The target was the TRAM domain of the ribosomal protein uS12 methylthiotransferase RimO from Desulfitobacterium hafniense.

Target sequence: QRWVGQTLKVLIEEALPDQRWVGRSEGDAPEIDGVVYVDSPGELEIGDFVLVKITRADSYDLMGEVVQ

Starting antibody Fv, numbered sequentially along each chain: VH: EVQLEESGPELVKPGASVKISCKASGYDITMYSMNWLRQKPGQGLEWIGWVRGDRTNYNEKFKDKATLTADTSSSIVYMHLSSLTSDDNAVYFCTRFDFIGSDAYWGEGTLLTVSS VL: DILMTQTPLSLPVSLGDQASISCRSSQSLQLKSGHNLLEWYLQKPGQSPTLLIYKASNRYSGVPDRFSGSGSGTDFTLKISRVEAEDLGVYYCFQSRYAPLTFGAGTKLEVK

The predicted pose of the binder on its target:
Amino acid sequence: QRWVGQTLKVLIEEALPDQRWVGRSEGDAPEIDGVVYVDSPGELEIGDFVLVKITRADSYDLMGEVVQ
Amino acid sequence: EVQLEESGPELVKPGASVKISCKASGYDITMYSMNWLRQKPGQGLEWIGWVRGDRTNYNEKFKDKATLTADTSSSIVYMHLSSLTSDDNAVYFCTRFDFIGSDAYWGEGTLLTVSS
Amino acid sequence: DILMTQTPLSLPVSLGDQASISCRSSQSLQLKSGHNLLEWYLQKPGQSPTLLIYKASNRYSGVPDRFSGSGSGTDFTLKISRVEAEDLGVYYCFQSRYAPLTFGAGTKLEVK
């Protein structure tokens, strides 16, 4: 599937030390079983939803950038 | 294409300072942390810190040695190393981590030689 | 700081041998999702490191299938099923779960 270039709503679950986060797509894309790795220039809060433009994918996991 | 282009080799005298650059192309440097690593001759890799815009985080070991800055208008990240000694002889790499596991975004390394 | 302990530090092999390298972290590298933020790199002389394995077990694109990663939590293994000349160099494990980001000391894979 091609998720790259699409914007997903992501629930932020864990913070990483270099201002990256891990989250999951909340049911909007049921074919995504993995996690979404999120890059952001600003701080994100655990438990918040953010909009993420997907830039890369592997088998089950996505990576993207926060959309303001 | 994401590309990281480091400045060329540096030969400096003890006690001097040096500023090493990493020019980033193919992405918006405000969206990703740029990391710096050190590798002394014949040794492993050490993480120095990261910079993203005005924000930084340093390995405590390097907080008094290295200063990281970014010029977002030119897409260049800098590392300033102060009070150089022969202990600072190393190759210095810039790198952008990628969650899907590509560290293919590595600079070619900058060789720093502090003359004795 | 997360200590990354690699064993062995030197691994002499004959070409065609199977090779196995261990990496142990002083704390778990596992996320709530179950993913482990552990990578394996190969550095050939005079070059920047190149990524082999990410998230403990996923081969990076273009990496031959003779490379495999396994493990979880604090114990990780890189295996090479049949060592070829192009595989010689220094292998590093790397964790990005916690600051400061840390590497193992490296394992030099070299011909006997």

All structures and outcomes described here came from computational prediction, not measurement, and real binding may differ.

## Heavy-chain S33A

The first change, heavy-chain S33A in CDR-H1, was predicted to be harmless. The serine had donated a hydrogen bond to the backbone of target D18, whereas alanine simply rested against that residue. The hydroxyl therefore seemed dispensable, and the starting design remained the parent.

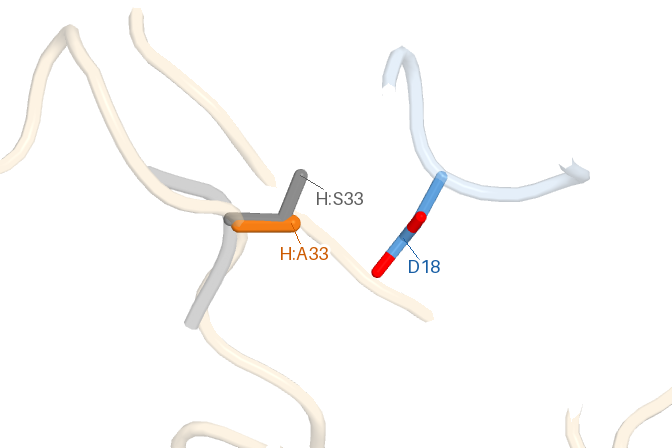
Heavy-chain S33A beside target D18, with the old side chain in gray, the new one in orange and the target in blue. Each close-up shows one of several predicted models, with close polar atoms joined by dashes; the description keeps to bonds found in a majority of the models.

## Heavy-chain F99H

Heavy-chain F99H, in CDR-H3, left predicted binding about the same and was not kept. Phenylalanine had packed against target L16, R20 and Y37, while the smaller, more polar histidine only grazed target D18 and R20. The contacts did not explain why this loss cost so little.

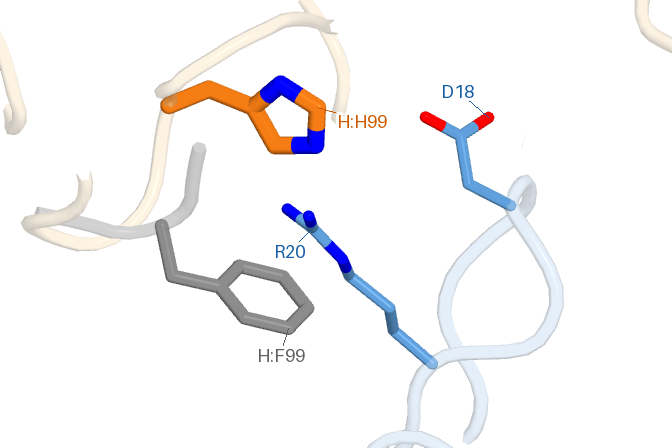
Heavy-chain F99H near target D18 and R20, with the old binder superimposed on the new pose.

## Heavy-chain S33V/light-chain S33A

The paired changes heavy-chain S33V/light-chain S33A were predicted to be neutral. The valine exchanged serine's hydrogen bond for packing against target D18 and Q19, again suggesting that a small nonpolar residue would serve. Light-chain position 33, in CDR-L1, stayed at the fringe near target V35. The parent was retained.

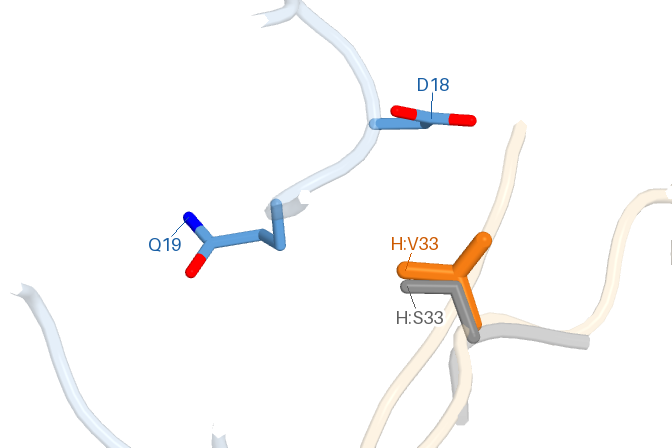
Heavy-chain S33V with target D18 and Q19.

## Light-chain A99V

With light-chain A99V in CDR-L3, the modelled interface neither improved nor deteriorated. Like alanine, valine made only glancing contact with target P17. The pose shifted, and hydrogen bonds from heavy-chain S33 and R52 were lost while the backbone of heavy-chain M31 gained one to target R20. The change was dropped.

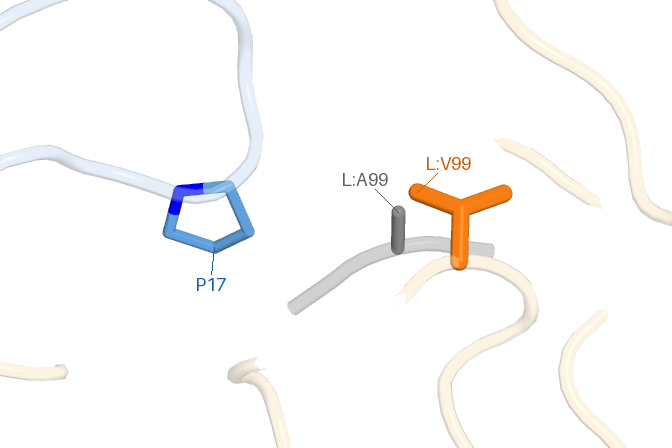
Light-chain A99V next to target P17.

## Light-chain A99L

Light-chain A99L was likewise predicted to be harmless. Leucine was long enough to pack against the ring of target P17, but heavy-chain F97 lost its backbone hydrogen bond to target R20 and heavy-chain F99 left target L16. These losses may have offset the added hydrophobic contact, and alanine stayed.

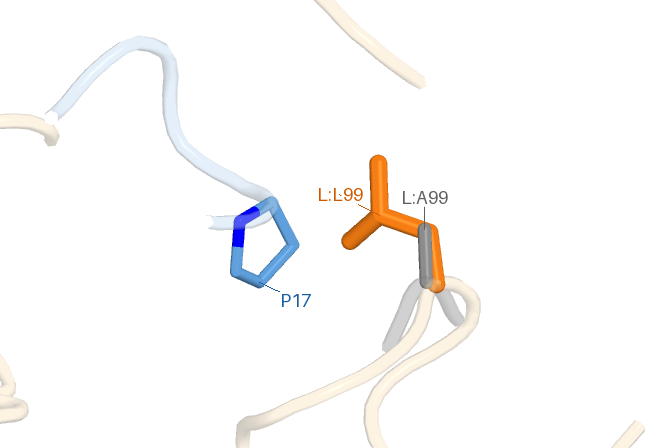
Light-chain A99L next to target P17.

## Light-chain K32Y/H35R

The CDR-L1 mutant light-chain K32Y/H35R was no better or poorer a predicted binder than the parent. Tyrosine preserved the backbone hydrogen bond to target E14, although its side chain lay against target E13 instead. Arginine replaced histidine's hydrogen bond to target D61 with a salt bridge and packed on target V35. Several heavy-chain polar contacts disappeared, however, and neither change was adopted.

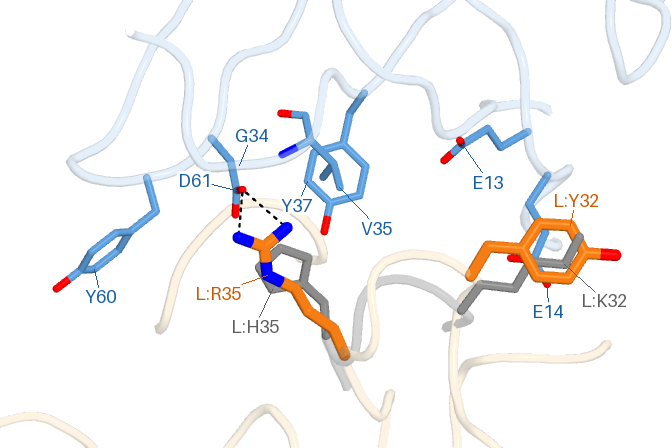
Light-chain K32Y/H35R among target E13, E14, G34, V35, Y37, Y60 and D61.

## Light-chain L31I

Light-chain L31I, in CDR-L1, had no appreciable effect on predicted binding. Isoleucine lay against target E14 and V22 just as leucine had, so the branching of the side chain appeared unimportant at this size. The parent kept its leucine.

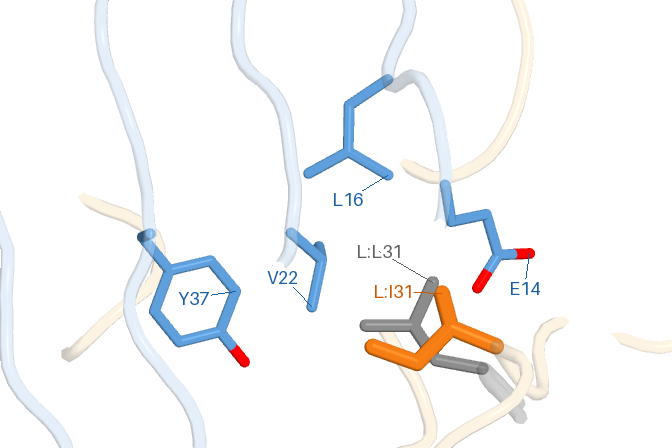
Light-chain L31I with target E14, L16, V22 and Y37.

## Heavy-chain I100N/light-chain S96R

The mutant heavy-chain I100N/light-chain S96R was a better predicted binder and became the parent. In CDR-H3, isoleucine had packed against target R56 and M63. Asparagine instead lay against target Y37 and hydrogen-bonded to target D58 and D61, whose carboxylates suit an amide donor. Its neighbour, heavy-chain F99, moved from target L16 and R20 onto target R56, D61 and L62, while light-chain H35 lost its bond to target D61.

The new CDR-L3 arginine only brushed target P17 and D18. The contacts thus pointed to the CDR-H3 rearrangement as the likelier source of the gain, although neither change was tested alone.

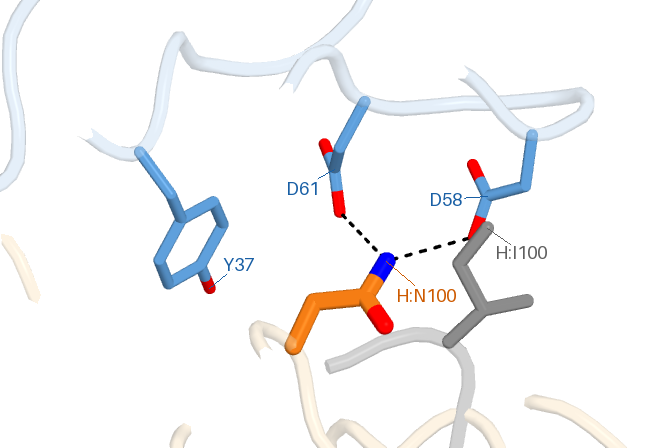
Heavy-chain I100N with target Y37, D58 and D61, the old binder being superimposed on the new pose.

## Heavy-chain Y32F/light-chain L31T

Heavy-chain Y32F/light-chain L31T was predicted to impair binding severely and was discarded. In the parent, the CDR-H1 tyrosine hydrogen-bonded to target R56; phenylalanine, lacking the hydroxyl, was left in marginal contact with target D39. The shorter, more polar threonine gave up leucine's packing against target E14 and V22. Heavy-chain F99 also slipped off target R56 and D61. Either change, or both, could have been responsible.

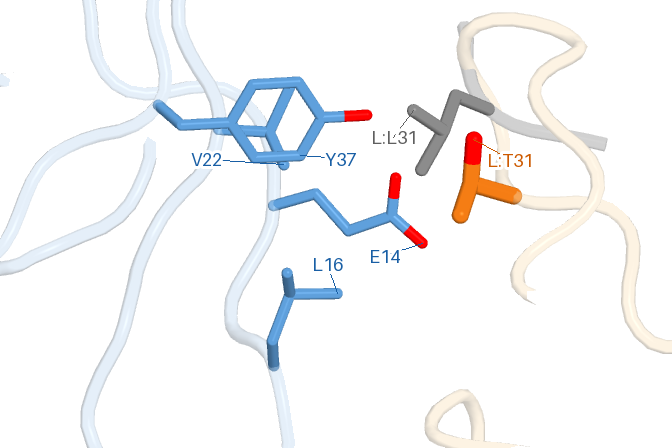
Light-chain L31T with target E14, L16, V22 and Y37.

## Heavy-chain R52K

In CDR-H2, heavy-chain R52K was predicted to be harmless. Arginine had formed a salt bridge with target D39 but also sat near the positive charge of target R20. Lysine instead packed against target Q19 and P41 and hydrogen-bonded to the backbone of target S40. This appeared to be an even trade, and arginine was retained.

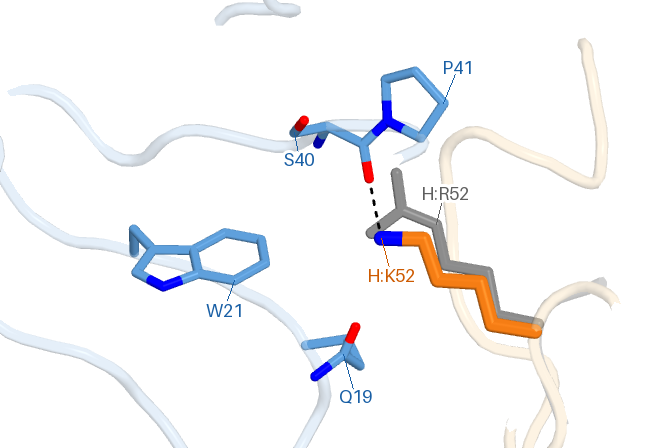
Heavy-chain R52K with target Q19, W21, S40 and P41, the old binder being superimposed on the new pose.

## Light-chain H35Q

The modelled interface improved with light-chain H35Q, which was carried forward. The parent's histidine made only faint contact with target G34, V35 and D61, whereas glutamine hydrogen-bonded to target Y37 and D61. Its flexible amide, able both to donate and to accept, probably reached partners that the rigid ring could not. The gain came despite heavy-chain F99 losing contact with target D61 and L62.

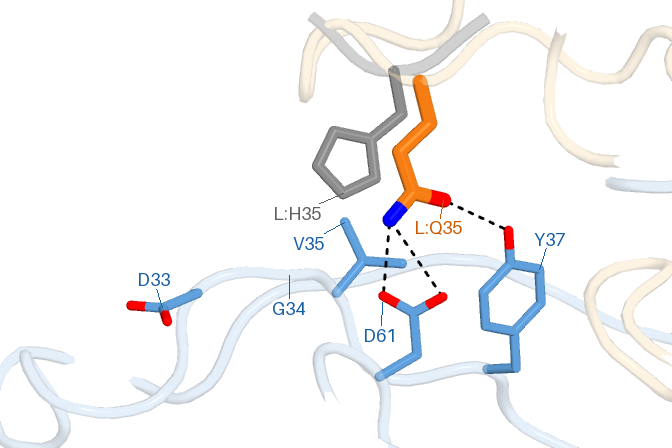
Light-chain H35Q among target D33, G34, V35, Y37 and D61.

## Heavy-chain R55N/light-chain L31W

The mutant heavy-chain R55N/light-chain L31W was a far poorer predicted binder and was rejected. In the parent, the CDR-H2 arginine hydrogen-bonded to target Q19 and lay against target P41, while the leucine packed on target E14 and V22. The mutant could not be placed reliably on the target, so its contacts were unknown. Tryptophan may have been too bulky or asparagine too short, but the two effects could not be separated.

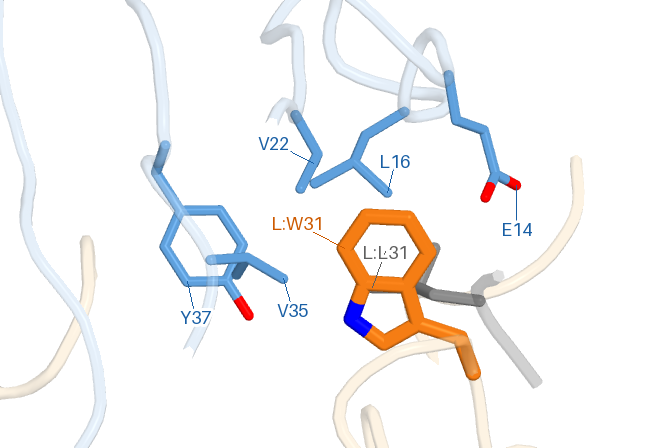
Light-chain L31W with target E14, L16, V22, V35 and Y37.

## Heavy-chain M31E

Predicted binding was essentially unchanged by heavy-chain M31E in CDR-H1. Methionine had only skimmed target E65, and the glutamate bonded to target R20 through its backbone, which requires no particular side chain. The position appeared tolerant, and the parent was kept.

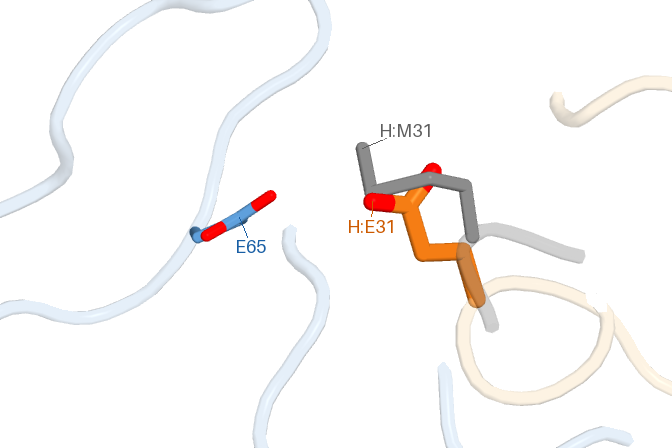
Heavy-chain M31E near target E65.

## Heavy-chain D98T

Heavy-chain D98T, in CDR-H3, was predicted to be harmful and was not adopted. Aspartate had formed a salt bridge with target R56, while the uncharged threonine made only slight contact with target R20. Heavy-chain R55 also lost its hydrogen bond to target Q19. A new salt bridge between light-chain R96 and target D18 did not compensate, suggesting that the negative charge opposite target R56 mattered.

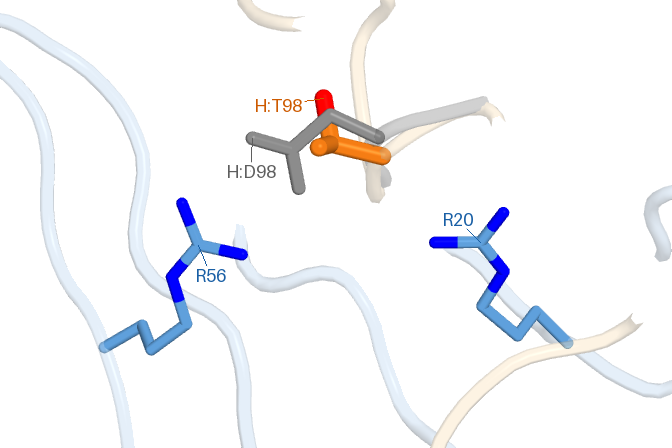
Heavy-chain D98T with target R20 and R56.

## Heavy-chain N57G

Heavy-chain N57G in CDR-H2 was predicted to improve binding, and this mutant became the parent. Asparagine had scarcely reached target P17, and glycine made no consistent contact at all. The gains lay nearby: heavy-chain S33 hydrogen-bonded to target D18, and heavy-chain R52 engaged the same residue through a salt bridge and a hydrogen bond to its backbone. Removing the side chain may have given CDR-H2 the room or flexibility to settle around this target loop.

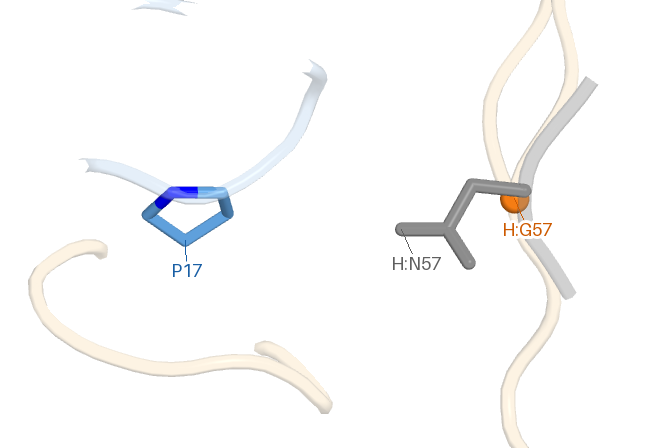
Heavy-chain N57G near target P17.

## Heavy-chain W50K

The modelled interface deteriorated sharply with heavy-chain W50K in CDR-H2, and the parent was retained. Tryptophan had packed against target D18 and Q19. Lysine formed a salt bridge with target D18 but no longer covered target Q19, and heavy-chain S33 and R52 lost their bonds to the aspartate. The broad indole ring probably supported this loop in a way that a flexible, charged side chain could not.

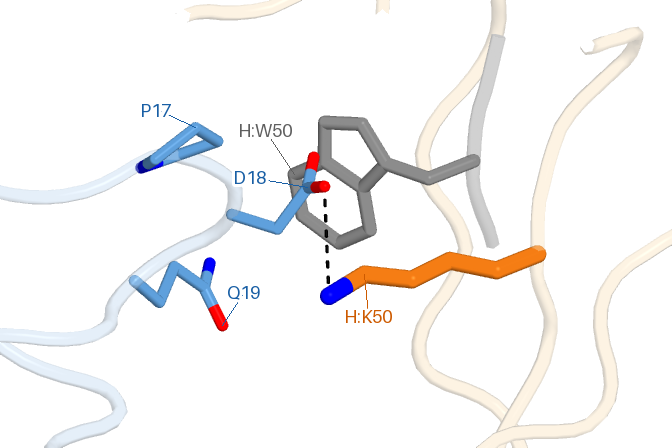
Heavy-chain W50K with target P17, D18 and Q19.

## The resulting design and the target's preferences

The best design combined heavy-chain N57G/I100N with light-chain H35Q/S96R. It was a far better predicted binder than the starting antibody, although confidence in its modelled interface was only moderate.

Final sequence: VH: EVQLEESGPELVKPGASVKISCKASGYDITMYSMNWLRQKPGQGLEWIGWVRGDRTGYNEKFKDKATLTADTSSSIVYMHLSSLTSDDNAVYFCTRFDFNGSDAYWGEGTLLTVSS VL: DILMTQTPLSLPVSLGDQASISCRSSQSLQLKSGQNLLEWYLQKPGQSPTLLIYKASNRYSGVPDRFSGSGSGTDFTLKISRVEAEDLGVYYCFQRRYAPLTFGAGTKLEVK

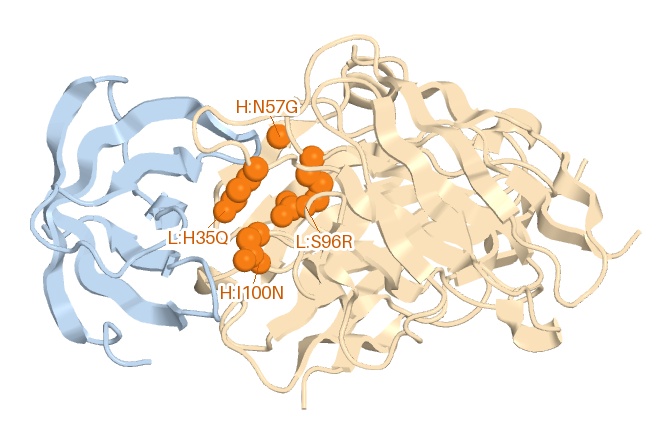
The final complex, with the target in pale blue, the binder in pale orange and the side chains that differ from the start as orange spheres.

Around target Y37, D58 and D61, the predictions favored neutral amides at heavy-chain position 100 and light-chain position 35, with light-chain K55 supplying a countercharge to D61. Target R56 was well matched by the acidic heavy-chain D98 and the hydroxyl of heavy-chain Y32. Heavy-chain F99 packed across this same surface, though histidine had been tolerated there in the starting design.

At the target's D18–Q19 loop, the predictions favored a large aromatic at heavy-chain position 50, flanked by the hydrogen-bond donors S33 and R52, with glycine at position 57. Target E14 and V22 suited a medium-sized aliphatic residue at light-chain position 31, while light-chain R97 paired with the E14 charge. Extra bulk at light-chain position 99 or an acid at heavy-chain position 31 offered no advantage.

The predictions argued against exchanging the heavy-chain W50 ring for a charge or neutralising heavy-chain D98. They also cautioned against a much smaller or larger residue at light-chain position 31, and against losing the heavy-chain Y32 hydroxyl or the R55 side chain, although these changes were tested only in pairs.